The starting design was a 63-residue minibinder that laid its second helix across strands and neighbouring loops of the GOLD domain of human SEC14-like protein 5. All structures and binding effects described here were computed, not measured.

Target sequence: SETYHSASVLRGAPHEVAVEILEGESVITWDFDILRGDVVFSLYHTKQAPRLGAREPGTRASGQLIDKGWVLGRDYSRVEAPLVCREGESIQGSHVTRWPGVYLLQWQMHSPPSSVACSLPGVDDVLTALHSPGPKCKLLYYCEV

Starting design: MKGMTPSEKIVYYAREIRELLEIEVELAERGRGLSRAERRRLVNAILQLAVAIRKEERERAAQ

Structure prediction before any mutation:
Amino acid sequence: SETYHSASVLRGAPHEVAVEILEGESVITWDFDILRGDVVFSLYHTKQAPRLGAREPGTRASGQLIDKGWVLGRDYSRVEAPLVCREGESIQGSHVTRWPGVYLLQWQMHSPPSSVACSLPGVDDVLTALHSPGPKCKLLYYCEV
Amino acid sequence: MKGMTPSEKIVYYAREIRELLEIEVELAERGRGLSRAERRRLVNAILQLAVAIRKEERERAAQ
């Protein structure tokens, strides 16, 4: 079996992986391929328990883990600049943690930028209402501590 | 790996780095580089070694 996991990302439904760090300094390493669509990869830290049920020993919690009531900068904080990842790209990276707690790897659908015509007030509202949800994004990922 | 002291991690990751660099030299002689997985392992081992060295130094300073 592959050490990589498959994930789908929909608008408003990011895929997130929780990594629990017990000691201040640890190394989180990731490796992922964008199979379909464009995503934004982020890494967050929180001392709160994310939304997840119990998992089998040896598996990481994954899914939509950040509570919609959480406020960035209050309930969780960004520890790496967000990275726009295009379809077909392969990304590897690492982070040396400073604090214990839960680190969250997040892949969310990348929103296309507004066109020049769509930057006008009121026009953006109409165009947003007419846009269908984008296609599903897909990726394969690996994560270790 | 779990439960290893900083000194034990230093030895473990130093050995992994040595192994991967030996592979890299062999591949370079054929005009090739490390695979994606091998490069990931190497970067991870380098960072793990650096962290272990810092932890060992802090433990010595604490007595």

At one end of the helix, binder Arg36 formed salt bridges with target Asp31 and Asp33, while binder Arg40 paired with Asp31 and lay against target Thr29, Gln92 and Tyr142. In the middle, binder Asn44 hydrogen-bonded to target Thr29 and Glu144, and binder Leu47 and Gln48 rested on target Val27. At the far end, binder Val51, Arg54, Lys55 and Arg58 gathered around target Glu25, with Lys55 also reaching target Glu23.

Round 1 introduced R15A+N44H, which scored slightly above the start and became the incumbent. Binder His44 kept the hydrogen bond to target Thr29, gave up the one to Glu144, and laid its ring against both residues as well as Val27 and Val145. Binder position 15 had no lasting target contact either way, so the broader packing was the likelier cause, though neither mutation was tested alone.

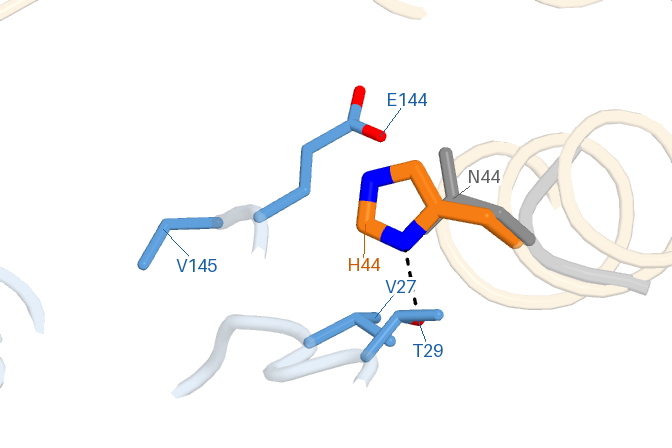
N44H, with the old side chain in gray, the new one in orange, and target Val27, Thr29, Glu144 and Val145 in blue. Only one of the repeated predictions is pictured each time, with dashes for its possible hydrogen bonds; some don't hold up in repeat predictions, and the text doesn't count them.

In round 2, R36H+Q48Y scored far below the incumbent and was dropped. The binder could not be placed reliably, leaving its new contacts unknown. Histidine is shorter than arginine and mostly neutral, so it probably could not replace the salt bridges from binder Arg36 to target Asp31 and Asp33.

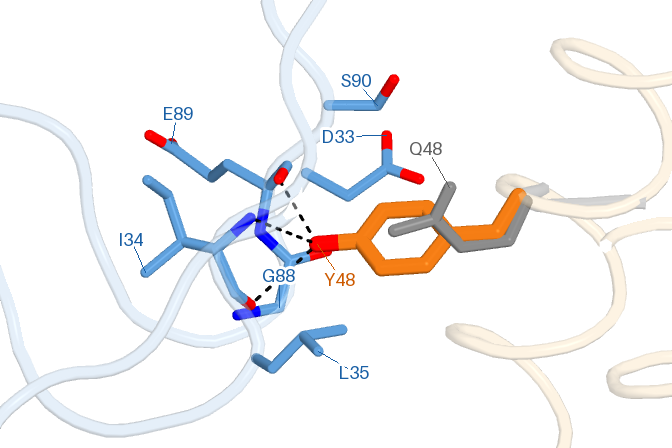
Q48Y, with the old binder overlaid on the new pose, near target Asp33, Ile34, Leu35, Gly88, Glu89 and Ser90.

Round 3 tried R40H+H44N, and predicted affinity was about unchanged, so the incumbent stayed. Binder His40 lacked arginine's salt bridges to target Glu2 and Asp31, but hydrogen-bonded to Thr29 and lay against Trp30, Asp31 and Tyr142. Binder Asn44 covered less of the target than histidine had. The new ring contacts at position 40 may have offset these losses.

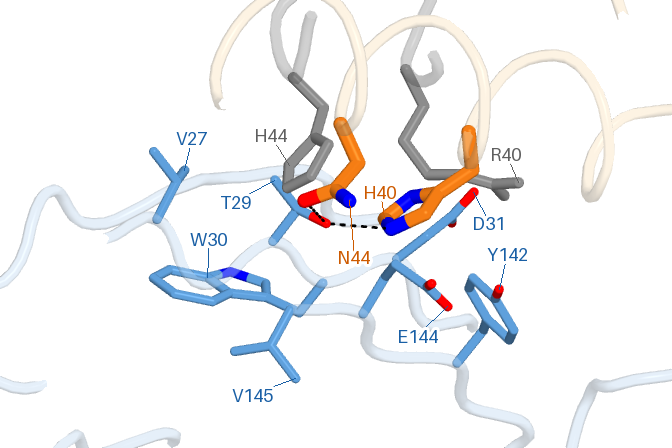
R40H+H44N beside target Val27, Thr29, Trp30, Asp31, Tyr142, Glu144 and Val145.

With A37R in round 4, predicted affinity increased, and the mutation was carried forward. Binder Ala37 had only grazed target Glu2, whereas arginine lay along it and formed a salt bridge. A long, positive side chain apparently suited this acidic loop residue, even though binder Arg36 lost its hydrogen bonds to target Ser90 and Gln92.

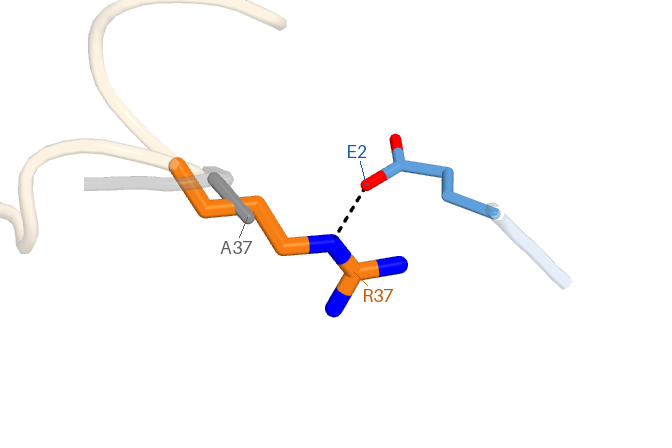
A37R beside target Glu2.

R40E, in round 5, was predicted to be severely damaging and was discarded. Binder Glu40 still touched target Asp31 and Gln92, but the salt bridges to Glu2 and Asp31, the hydrogen bond to Tyr4 and the packing against Thr29 and Tyr142 were gone. Since histidine had been tolerated in round 3, the likely problem was a negative charge among acidic groups, compounded by poorer packing.

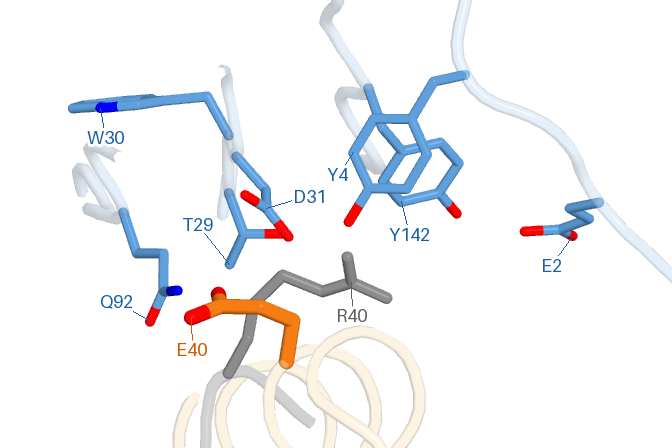
R40E among target Glu2, Tyr4, Thr29, Asp31, Gln92 and Tyr142.

Round 6 combined R37K+H44Y, giving a design predicted to bind much more weakly, which was not kept. Binder Lys37 retained the positive charge but scarcely reached target Glu2, and binder Arg40 lost its bridge to that residue too. Binder Tyr44 covered the same residues as histidine, with its hydrogen bond moved from target Thr29 to the Val145 backbone. Either mutation could have been responsible.

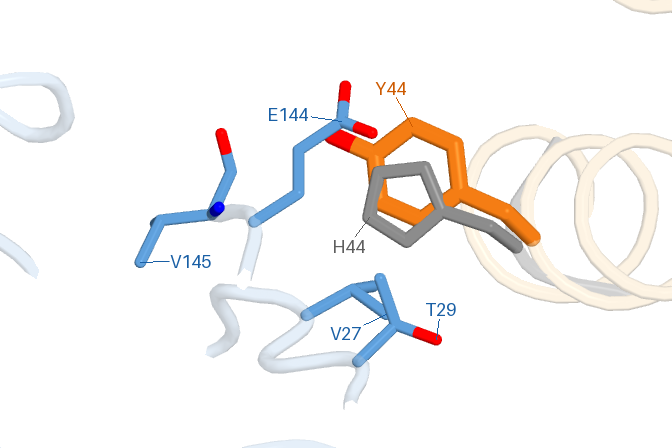
H44Y beside target Val27, Thr29, Glu144 and Val145.

The round 7 design, R36Y+H44N, scored far below the incumbent and was set aside. No trustworthy binding arrangement emerged. As in round 2, binder Arg36 had been replaced by a ring, which suggested that its pairing with the target aspartates helped locate the helix, although losing binder His44 may have contributed.

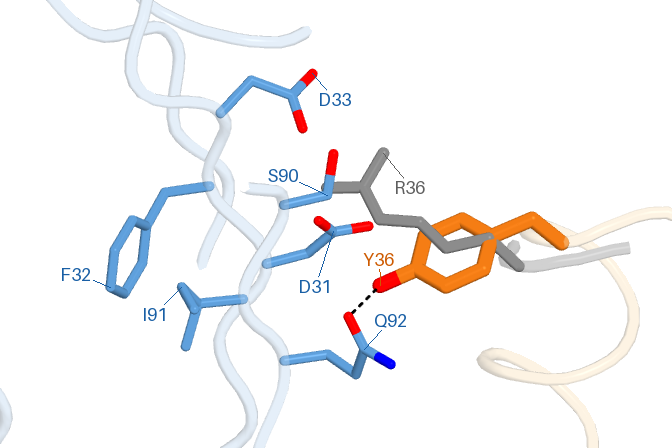
R36Y near target Asp31, Phe32, Asp33, Ser90, Ile91 and Gln92.

Round 8 tested Q48Y alone, which was predicted to be tolerated but scored about level and was not adopted. Binder Tyr48 stayed on target Val27, hydrogen-bonded to its backbone and extended to Ser26 and Val145, while binder Lys55 lost its packing against target Glu25. The added contacts brought no net benefit, but the result pointed to R36H as the main liability in round 2.

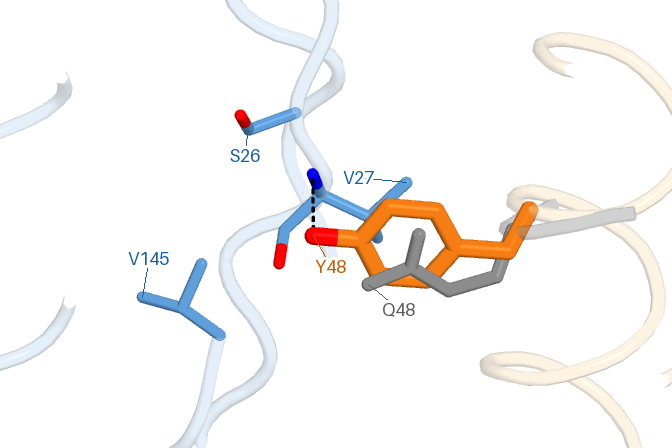
Q48Y beside target Ser26, Val27 and Val145.

Round 9 made V43S, and predicted affinity decreased, so valine stayed. Binder Val43 had only brushed target Ser94, and serine made no persistent contact. The contacts explained little here; serine's lower helix propensity and smaller nonpolar surface may have made the binding helix less stable.

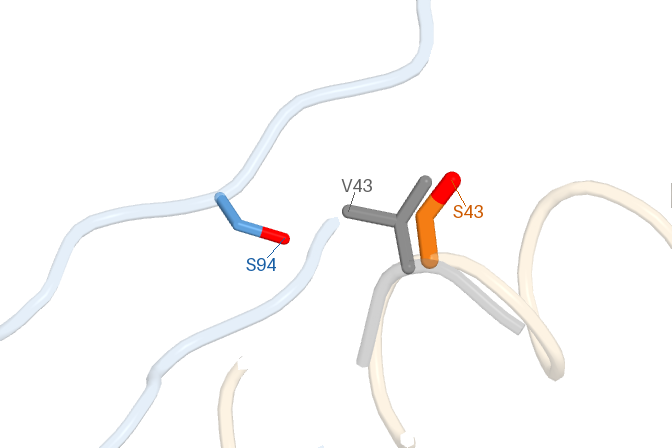
V43S near target Ser94.

R37A+H44N, in round 10, was expected to give a far weaker binder and was rejected. Binder Ala37 could not bridge to target Glu2, and binder Asn44 regained a hydrogen bond to target Glu144 but lost contact with Val27 and Val145. Binder Lys55 also lost its bridge to target Glu23. This double reversion supported the joint value of Arg37 and His44 in the binder.

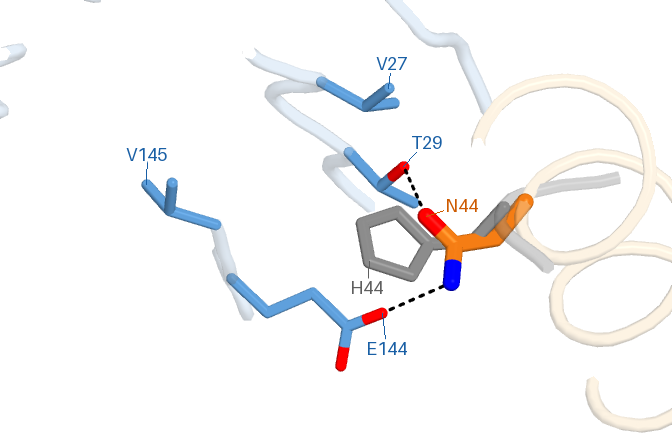
H44N beside target Val27, Thr29, Glu144 and Val145.

In round 11, the Q48T design was predicted to bind more weakly, and the incumbent stood. Binder Thr48 hardly reached target Val27, and binder His44 lost contact with target Val145. Threonine is short and branches close to the backbone, which probably suited neither the gap nor the helix.

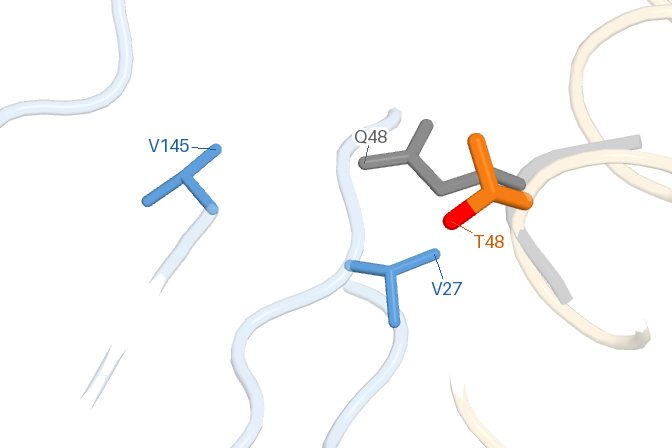
Q48T beside target Val27 and Val145.

Round 12 brought R36L+Q48S, and predicted affinity fell sharply, so neither was retained. Binder Leu36 offered a backbone hydrogen bond to target Gln92 but no charge for Asp31 and Asp33, while binder Ser48 made only glancing contact with target Val27. Contacts with target Tyr4, Val145 and Glu23 were lost elsewhere along the helix. Both mutations plausibly contributed.

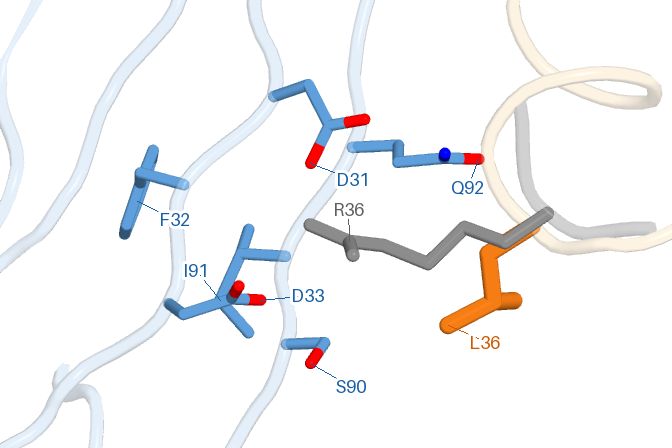
R36L near target Asp31, Phe32, Asp33, Ser90, Ile91 and Gln92.

Round 13 introduced L27N+Q48N, and this design was predicted to bind more tightly, becoming the incumbent. Binder Asn48 preserved the packing against target Val27, and the backbone of binder Arg36 recovered its hydrogen bond to target Gln92. Binder position 27, in the first helix, had no lasting target contact before or after. These small changes did not clearly explain the gain, and neither mutation could be credited alone.

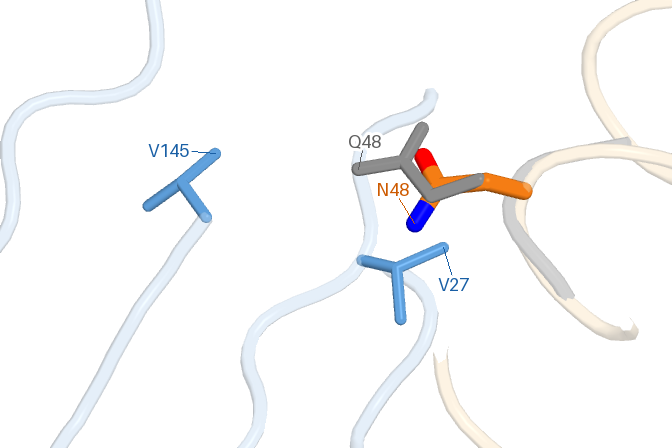
Q48N beside target Val27 and Val145.

T5S, in round 14, left predicted affinity essentially where it was and was not taken up. Neither threonine nor serine at this binder loop position engaged the target steadily, consistent with a conservative change outside the interface.

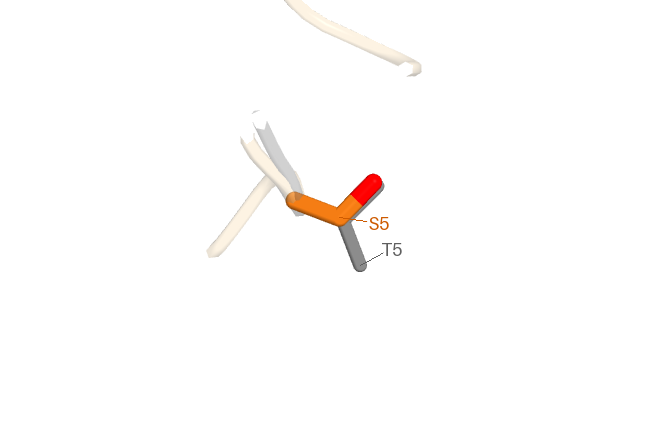
T5S, with no target residue close enough to be drawn.

In round 15, E29G+R32E scored about the same as the incumbent, which was retained. Binder positions 29, in the first helix, and 32, in a loop, made no sustained target contact in either form. Binder Arg36 lost its backbone hydrogen bond to target Gln92 at no evident cost. Unlike R40E, this charge reversal lay off the binding face, which probably explained the tolerance.

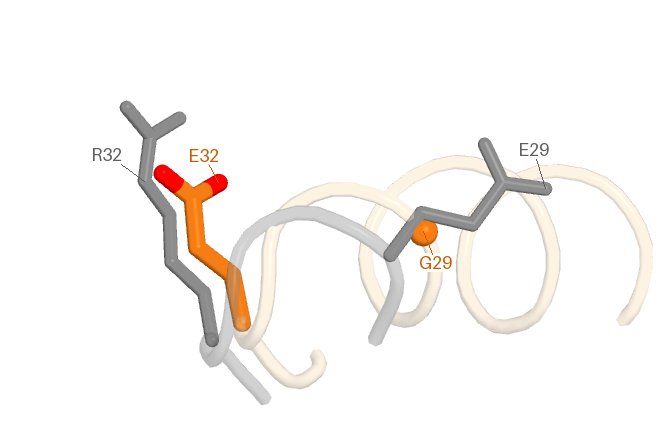
E29G+R32E, with no target residue close enough to be drawn.

The best design was that of round 13, carrying R15A+L27N+A37R+N44H+Q48N. It scored far above the start, and its interface was predicted with moderate confidence.

Final design: MKGMTPSEKIVYYAAEIRELLEIEVENAERGRGLSRRERRRLVHAILNLAVAIRKEERERAAQ

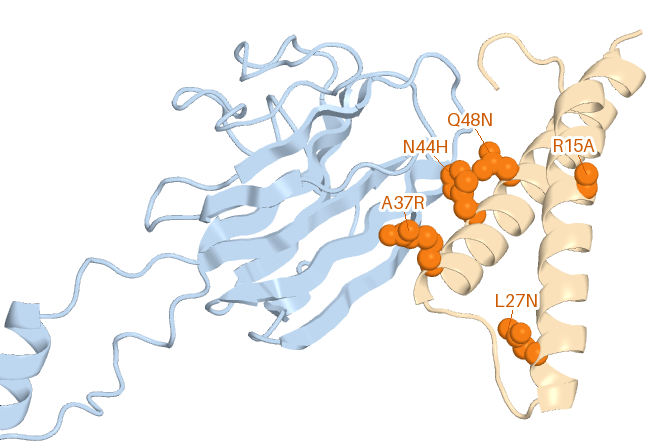
The final complex, with the target in pale blue, the binder in pale orange, and side chains that differ from the start as orange spheres.

Overall, the predictions favored a helix with positive ends facing the target's acidic patches and close packing between them. They favored arginine at binder position 36 for target Asp31 and Asp33; every design that replaced it scored far lower, though each carried a second mutation. Arginine was also favored at binder position 37, for target Glu2, and at 40, for target Glu2 and Asp31, where histidine was tolerated in one pairing.

In the middle of the binder, the preferred residues were valine at 43, histidine at 44 to combine packing with a hydrogen bond to target Thr29, and a side chain at 48 that stayed against target Val27, as asparagine, glutamine and tyrosine did. Binder Leu47 and Val51 supplied further packing, and binder Arg54, Lys55 and Arg58 met the target's Glu23 and Glu25, but none of these was varied. The predictions argued against an acid at binder position 40, an uncharged residue at 36, serine at 43, and side chains at 48 too short to rest on target Val27.